# Nanobody design against VC_0605

The target is the UPF0231 protein VC_0605 from Gammaproteobacteria.

Target sequence: MEFEFIKNTLLGEYAVRCNMEHQIVGRWLQEEIGQDLAKLKHVLTLIDKAEQSPAQEFLWTGREISLLVQGDEITVQENALAYESEHELETDFALYDSESIAACGREDFVALLTQWQSFIQNQGRF

Starting nanobody (both chains are numbered sequentially, without an antibody numbering scheme): QVQLVESGGGLVQAGGSLRLSCAASGFDDSLDFMGWYRQAPGKEREFVAAIALKVPRTYYADSVKGRFTISRDNAKNTVYLQMNSLKPEDTAVYYCAVGSGVLPRDSEDYDYWGQGTQVTVSS

In silico complex, binder last:
Amino acid sequence: MEFEFIKNTLLGEYAVRCNMEHQIVGRWLQEEIGQDLAKLKHVLTLIDKAEQSPAQEFLWTGREISLLVQGDEITVQENALAYESEHELETDFALYDSESIAACGREDFVALLTQWQSFIQNQGRF
Amino acid sequence: QVQLVESGGGLVQAGGSLRLSCAASGFDDSLDFMGWYRQAPGKEREFVAAIALKVPRTYYADSVKGRFTISRDNAKNTVYLQMNSLKPEDTAVYYCAVGSGVLPRDSEDYDYWGQGTQVTVSS
């Protein structure tokens, strides 16, 4: 997973860009966490607990994008897509829809979050 | 203001069934889970089941998997616990809860609790 952090000085906003396969991960980080470091710390704690209990499923629900964490895998998914899968099955959806769902490994996701934390704490400076 | 009212508890013989209901009012967009917890005399409150409000996910304690089913009706303000194949060990006060946390199995992530309904399973 490749990512870039951007500070928009005109709007005072922070943005995240991820590679094509992980676009929703960047959107989740930007829109569901943003600059709320307390939320970011809670997610890191959840990921650590999931590693310690690999058979157990952990769920972090955002307003529009949620995390499913089990073992070393994090799935980032739009809430609307999860409901659609329950009520109206669509088997080929994931092939072209990295904007709606993505999976990544624990190490890559933790690296993203810890580097985001450093970026925000340094006011967008590396 | 969130309020929770449990109903459907009672006395039942082992092997029997009960259906608990939790009617909720004052729901808003900040709530993430509804769940059932139980507490037997002299024991700590324990997780039974939970249902996510924003995604179609359900969670069960290992002791109830395959026997209990949590569900939510179309009105989205009532959660049910269907309890089948009941055992004397299921005897407890059952509490409905709702919260905005990240861990559906952790009682500390639940902000509002009902008064409880007694379930007694006789042998």
């Amino acid at each position: 997973m490749e990512f870039e952090f951007i500070k928009n000085t005109l709007l005072g906003e922070y943005a995240v860009r991820c590679n094509m396969e992980h676009q929703i991960v960047g959107r989740w980080l930007q829109e569901e966490i943003g600059q709320d470091l307390a939320k970011l710390k809670h997610v890191l704690t959840l990921i650590d607990k999931a590693e310690q209990s690999p058979a157990q499923e952990f769920l972090w629900t955002g307003r529009e994008i949620s995390l499913l964490v089990q073992g070393d895998e994090i799935t980032v998914q739009e809430n609307a897509l999860a409901y659609e899968s329950e009520h109206e099955l669509e088997t080929d959806f994931a092939l072209y829809d990295s904007e709606s769902i993505a999976a990544c490994g624990r190490e890559d996701f933790v690296a993203l979050l810890t580097q985001w934390q450093s970026f925000i704490q340094n006011q967008g400076r590396f | 203001q969130v309020q929770l009212v449990e109903s459907g508890g009672g006395l039942v013989q082992a092997g029997g069934s009960l259906r608990l209901s939790c009617a909720a009012s004052g729901f808003d967009d900040s709530l993430d889970f509804m769940g059932w917890y139980r507490q037997a005399p002299g024991k700590e409150r324990e997780f039974v089941a939970a249902i996510a409000l924003k995604v179609p996910r359900t969670y069960y304690a290992d002791s109830v998997k395959g026997r209990f089913t949590i569900s939510r009706d179309n009105a989205k303000n009532t959660v049910y616990l269907q309890m089948n194949s009941l055992k004397p060990e299921d005897t407890a006060v059952y509490y409905c809860a709702v919260g905005s946390g990240v861990l559906p199995r952790d009682s500390e992530d639940y902000d509002y609790w009902g008064q409880g309904t007694q379930v007694t399973v006789s042998s």

All structures and outcomes here are computed predictions, and none has been tested experimentally.

## 1. Phe33→Leu/Lys54→Tyr/Tyr59→Met/Leu103→Asp

The parent, meaning the best design so far, is the starting nanobody. Its Phe33 (CDR1) rests on target Leu59, and Lys54 (CDR2) grazes target Gly62, Asn79 and Tyr83. Tyr59 (CDR2) hydrogen-bonds to target Glu57, while Leu103 (CDR3) lies against target Phe58.

The design comes out far behind in the prediction, with no reliable placement on the target. Losing the tyrosine's hydrogen bond and putting a charge beside a phenyl ring could both hurt, but the mutations cannot be judged separately.

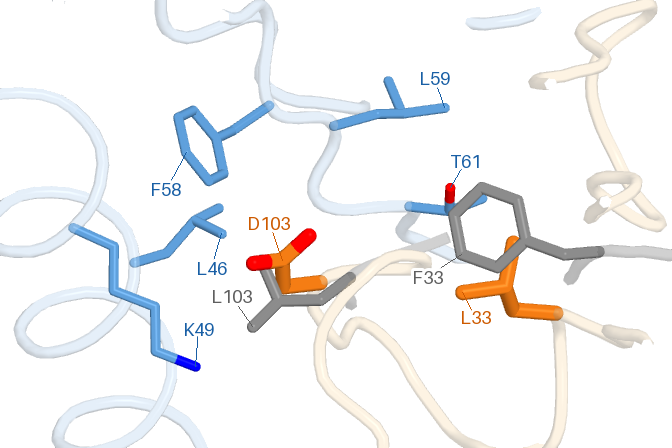
Leu103→Asp and Phe33→Leu near target Phe58, Leu59 and Thr61, with old side chains in gray, new ones in orange and target residues in blue. Each close-up shows one of several predicted models, with close polar atoms joined by dashes; the text follows the consensus of the predictions, so the two can differ.

## 2. Tyr59→Trp/Val102→Met

The parent's Tyr59 both lies against target Glu57 and hydrogen-bonds to it. Val102, in CDR3, contacts target Leu46 and Trp60.

The prediction puts this design about level with the parent, which stays. Trp59 keeps the hydrogen bond, and Met102 keeps Leu46 while pairing its backbone with that of target Leu59. The nanobody shifts, gaining contacts with target Ala80 and Gln56 but losing packing on target Leu59 and Ala82. These gains and losses may cancel.

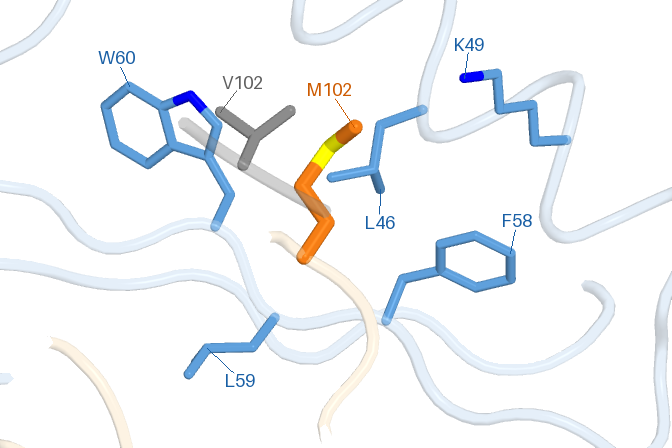
Val102→Met with target Leu46, Leu59 and Trp60.

## 3. Leu103→Gln

The nanobody's Leu103 makes a hydrophobic contact with target Phe58.

Glutamine comes out roughly even in the prediction and is not kept. It still lies against Phe58 and adds a hydrogen bond to target Gln56, so this position appears to tolerate a neutral polar side chain.

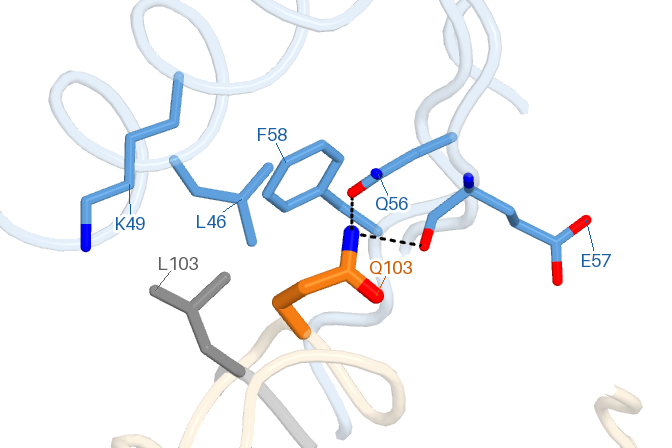
Leu103→Gln beside target Gln56 and Phe58.

## 4. Asp32→Glu

Asp32, in CDR1, hydrogen-bonds to target Thr61. The mutation keeps the charge and adds one methylene group.

This design falls far behind the parent in the prediction, and its position on the target is uncertain. The longer side chain may fit poorly against Thr61, which would make size more important here than charge.

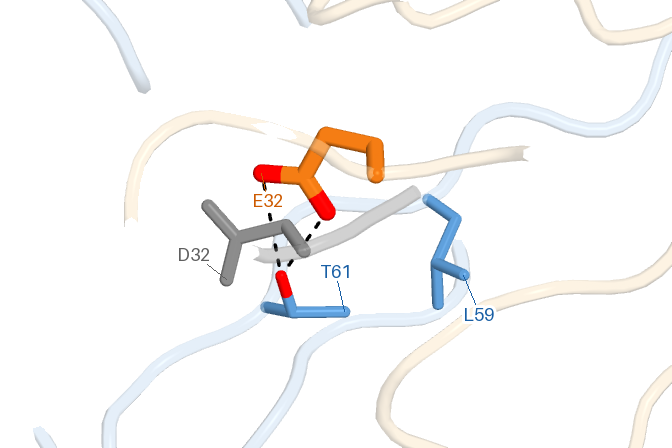
Asp32→Glu near target Leu59 and Thr61.

## 5. Asp32→Tyr

The same aspartate, with its hydrogen bond to target Thr61, is replaced by a large aromatic residue.

Tyrosine comes out behind in the prediction, again without a dependable binding mode. Together with the glutamate result, this suggests limited room at position 32.

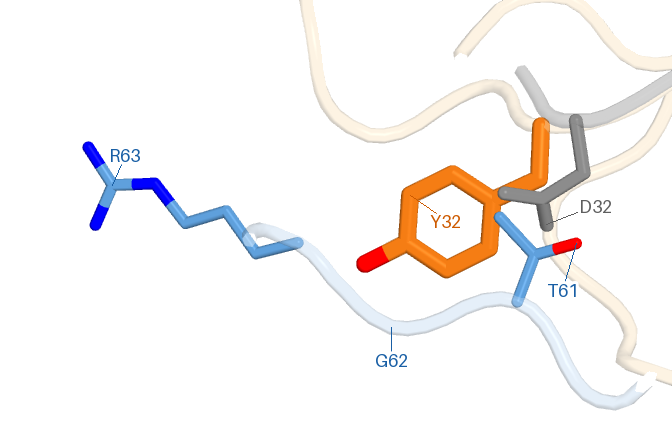
Asp32→Tyr near target Thr61, Gly62 and Arg63.

## 6. Arg105→Leu

Arg105, in CDR3, only brushes target Gln56.

The design comes out ahead in the prediction and becomes the parent. Leu105 makes no lasting contact with the target, but its neighbors rearrange. The nanobody's Pro104 now lies against target Gln56 and Phe58, and Leu103 trades its Phe58 contact for a backbone hydrogen bond with target Leu59. The benefit is probably indirect, arising from how the loop settles against the target strand.

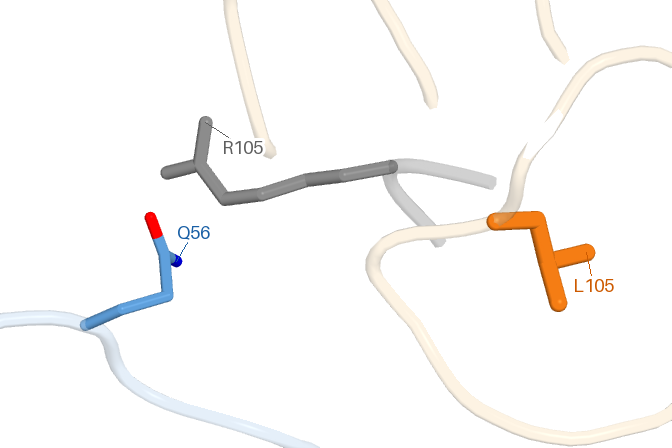
Arg105→Leu near target Gln56.

## 7. Asp29→Phe/Leu103→Asn

Asp29 (CDR1) forms a salt bridge with target Arg63 in the starting design, but has no stable contact in the current parent. Leu103 pairs through its backbone with target Leu59.

The prediction leaves this pair far behind, with no trustworthy docked structure. The parent's contacts do not explain the drop, since a backbone hydrogen bond does not in itself require leucine.

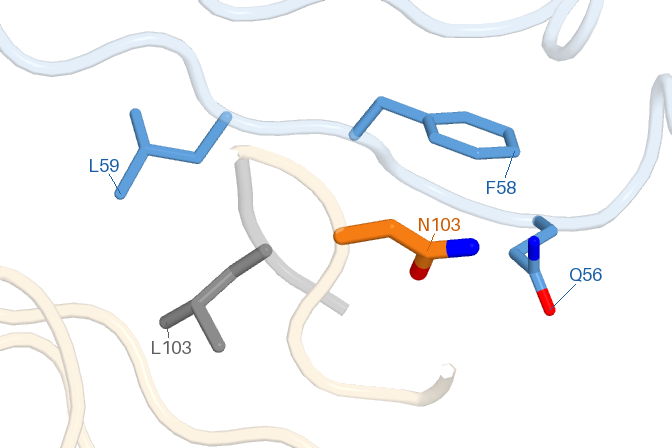
Leu103→Asn with target Gln56, Phe58 and Leu59.

## 8. Phe33→Val/Leu53→Ser/Val55→Ile/Pro56→Tyr

In this parent, Phe33 rests on target Thr61. Within CDR2, Leu53 grazes target Tyr83, Val55 contacts target Leu59, Asn79 and Ala82, and Pro56 sits against target Ala82 and Tyr83.

The design comes out behind in the prediction. Val33 and Ser53 lose touch with the target, and Tyr56 lies against target Glu86 instead of the proline's partners. Ile55 additionally reaches target Thr61 and Ser66, and the nanobody's Gly101 gains backbone hydrogen bonding to Thr61. These additions apparently fail to offset the lost packing or the loss of proline's rigidity.

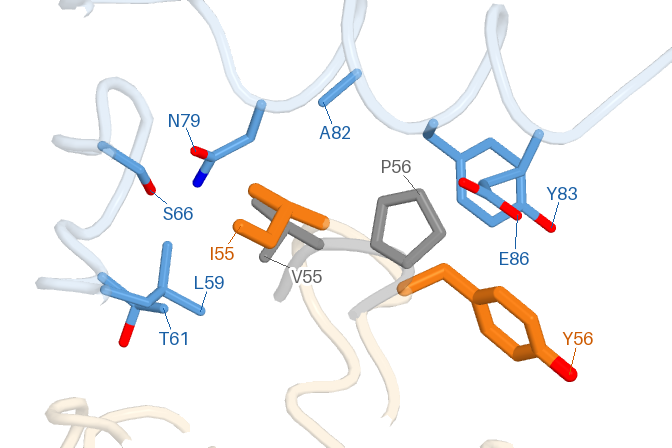
Val55→Ile and Pro56→Tyr among target Leu59, Asn79, Ala82, Tyr83 and Glu86.

## 9. Phe33→Leu/Tyr59→Ile

Two aromatic residues of the nanobody become aliphatic. Phe33 contacts target Thr61, while Tyr59 hydrogen-bonds to target Glu57 and leans on target Leu59.

This design lands far behind in the prediction and cannot be placed with confidence. Like methionine, isoleucine offers Glu57 no side-chain hydrogen bond, whereas the tolerated tryptophan does. That is a plausible cause, although both the methionine and isoleucine designs also carry Phe33→Leu.

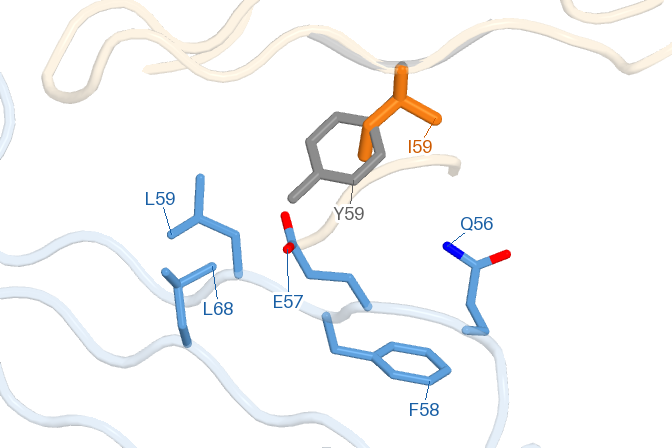
Tyr59→Ile near target Glu57 and Leu59, with the variant overlaid on the parent's pose.

## 10. Asp29→Phe/Leu31→Phe/Asp32→Pro/Leu103→Asn

In CDR1, Asp29 and Leu31 make no lasting contact with the target, and Asp32 hydrogen-bonds to target Thr61. In CDR3, Leu103 pairs with the backbone of target Leu59.

The design comes out ahead in the prediction, and all four mutations pass into the new parent. Pro32 sits against Thr61, while neither phenylalanine engages the target steadily. Asn103 hydrogen-bonds to target Gln56 and lies against it and Phe58. As the nanobody shifts, its Val102 takes over the backbone pairing with Leu59, Lys54 meets target Asn79, and Val55 leaves its former partners.

Design 7 carries the same mutations at 29 and 103, so the difference lies in Leu31→Phe, Asp32→Pro or both. They may reshape or stiffen CDR1 in a way that suits the new orientation.

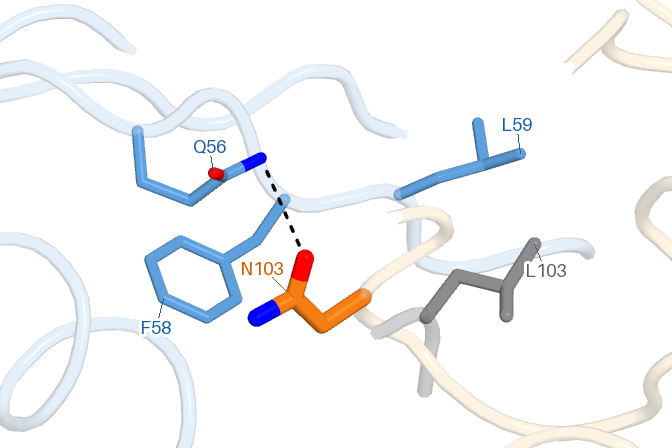
Leu103→Asn alongside target Gln56, Phe58 and Leu59.

## 11. Phe33→Leu/Val55→Leu/Val102→Phe/Asn103→Asp

The parent's Phe33 now only skims target Leu59. Val55 contacts target Gln77 and makes a backbone hydrogen bond to target Tyr83. Val102 touches target Leu46 and Leu59, pairing with the latter's backbone, and Asn103 engages target Gln56 and Phe58.

In the prediction, this design comes out behind. Leu33 packs against target Leu59, and Leu55 reaches target Ser66, Leu68 and Gln77 but loses the Tyr83 bond. Phe102 keeps Leu46 and the backbone pairing. Asp103 stays on Phe58 and swaps the Gln56 hydrogen bond for a salt bridge with target Lys49. The new contacts may be worth less than the lost hydrogen bonds, though no single mutation can be blamed.

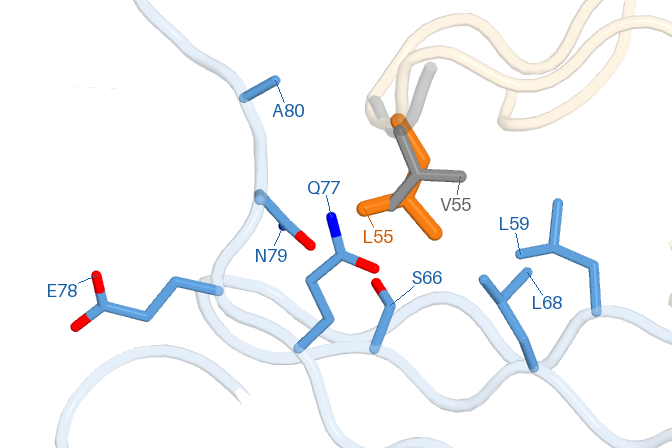
Val55→Leu among target Ser66, Leu68 and Gln77.

## 12. Leu105→Arg/Glu108→Ser

Both positions are in CDR3. Leu105, which reverts to the starting arginine, grazes target Gln56, and Glu108 has no stable contact with the target.

The pair comes out ahead in the prediction and is carried forward. Arg105 lies against Gln56, and the nanobody's Val102 gains target Phe58. Asn103 no longer packs against Gln56 but keeps its hydrogen bond. Ser108 stays clear of the target.

Both mutations make the nanobody less negative, which may suit an acidic target. Because leucine is favored at 105 in design 6, the preference there probably depends on the surrounding loop, or else Ser108 supplies the gain.

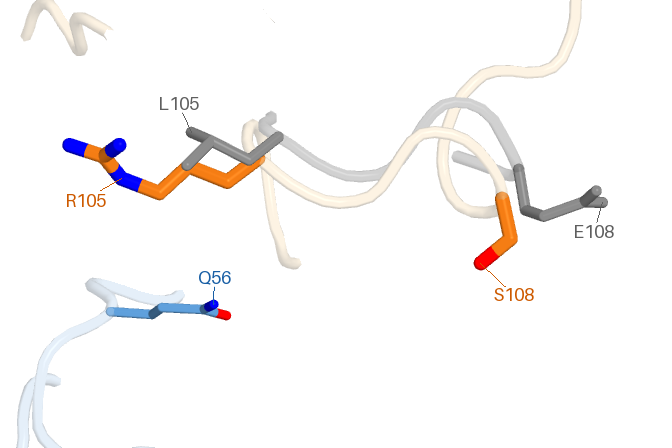
Leu105→Arg and Glu108→Ser, shown with target Gln56.

## 13. Pro32→Ser

The nanobody's Pro32 sits against target Thr61.

The prediction shows little difference, and the parent keeps proline. Ser32 hydrogen-bonds to Thr61, as the original aspartate does. A compact residue seems able to serve here through either packing or hydrogen bonding, so proline's rigidity appears dispensable.

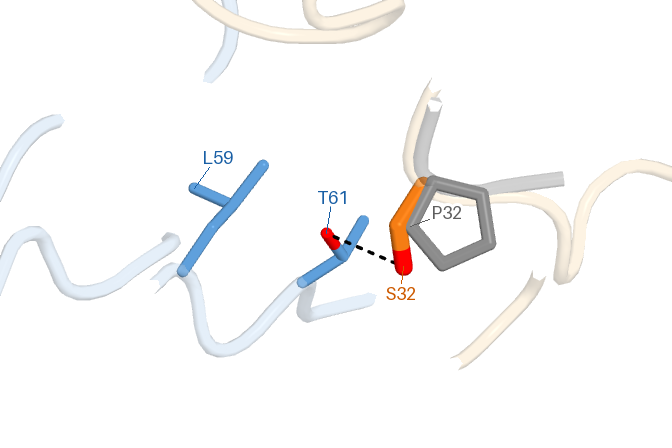
Pro32→Ser near target Leu59 and Thr61.

## 14. Pro32→Asn/Pro56→Tyr/Arg57→Thr/Asn103→Pro

The parent's Pro32 contacts target Thr61, and Pro56 brushes target Gln77. Arg57 (CDR2) forms a salt bridge with target Glu57 and lies along it and Leu68. Asn103 hydrogen-bonds to target Gln56 and touches Phe58.

The design comes out far behind in the prediction, with no convincing placement. Threonine cannot make the salt bridge, and proline at 103 removes the amide and constrains the backbone next to Val102. Either could contribute, as could the other two mutations.

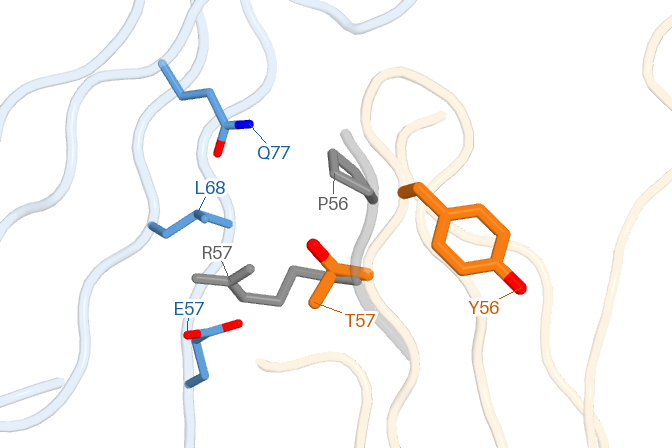
Pro56→Tyr and Arg57→Thr near target Glu57, Leu68 and Gln77, with the variant overlaid on the parent's pose.

## 15. Phe33→Ile/Lys54→Leu/Arg57→Lys/Val102→Thr

The parent's Phe33 skims target Leu59. Lys54 contacts target Thr61 and Asn79 and pairs with the backbone of target Ala80. Arg57 engages target Glu57 and Leu68, and Val102 touches target Leu46 and Phe58 while pairing with Leu59.

This design ends up far behind in the prediction. The salt bridge and both backbone pairings survive, Ile33 still skims Leu59, and the nanobody's Val55 gains target Gln77. However, Leu54 loses Thr61, Lys57 loses the arginine's packing, and Thr102 touches Leu59 instead of Phe58. Side-chain fit probably matters even when the polar links remain.

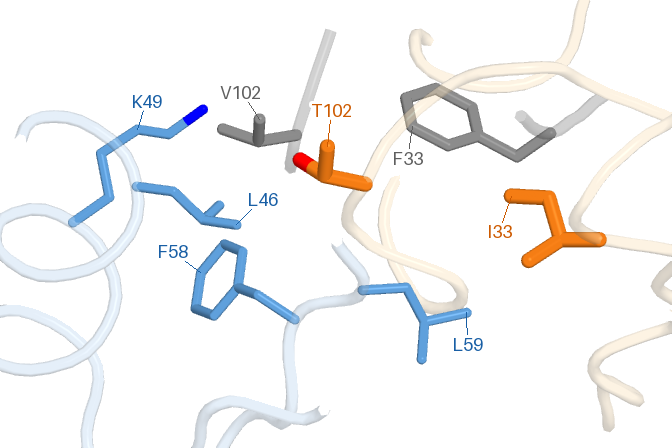
Val102→Thr and Phe33→Ile near target Leu46, Phe58 and Leu59.

## Best design and what the target favors

Design 12 is the best overall. It differs from the start by Asp29→Phe/Leu31→Phe/Asp32→Pro/Leu103→Asn/Glu108→Ser and comes out far ahead of it in the prediction, although confidence in the modelled interface is only moderate.

Final sequence: QVQLVESGGGLVQAGGSLRLSCAASGFDFSFPFMGWYRQAPGKEREFVAAIALKVPRTYYADSVKGRFTISRDNAKNTVYLQMNSLKPEDTAVYYCAVGSGVNPRDSSDYDYWGQGTQVTVSS

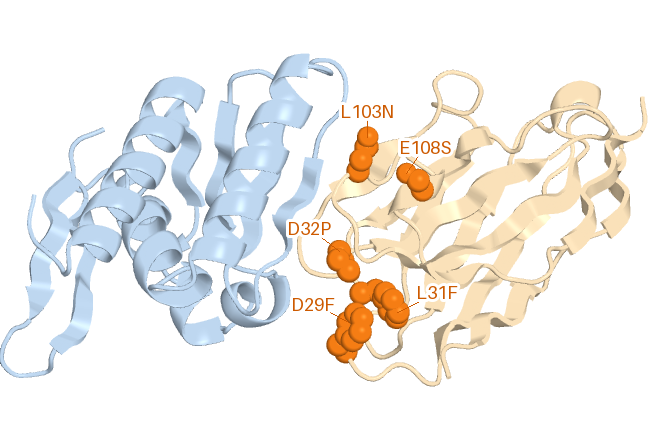
The final complex, with the target in pale blue, the nanobody in pale orange and side chains that differ from the start as orange spheres.

The predictions favor a nanobody that follows the target from Gln56 to Thr61. In CDR3, that means a hydrophobic residue such as valine at 102, facing target Leu46 and Phe58 and pairing with the Leu59 backbone. Position 103 suits a neutral side chain that can lie on Phe58, with an amide also reaching Gln56. The choice at 105 appears to depend on context.

In CDR2, the favored arrangement has Arg57 and an aromatic hydrogen-bond donor at 59 holding target Glu57. Lys54 lies against target Thr61 and Asn79 and pairs with the Ala80 backbone. In CDR1, position 32 suits a compact residue, such as proline or serine, against Thr61.

The predictions disfavor glutamate or tyrosine at 32. Every design that replaces Phe33, Lys54 or Arg57, removes the donor at 59, or puts aspartate or proline at 103 also comes out behind, but those mutations appear only in combinations, so the case against each is less certain.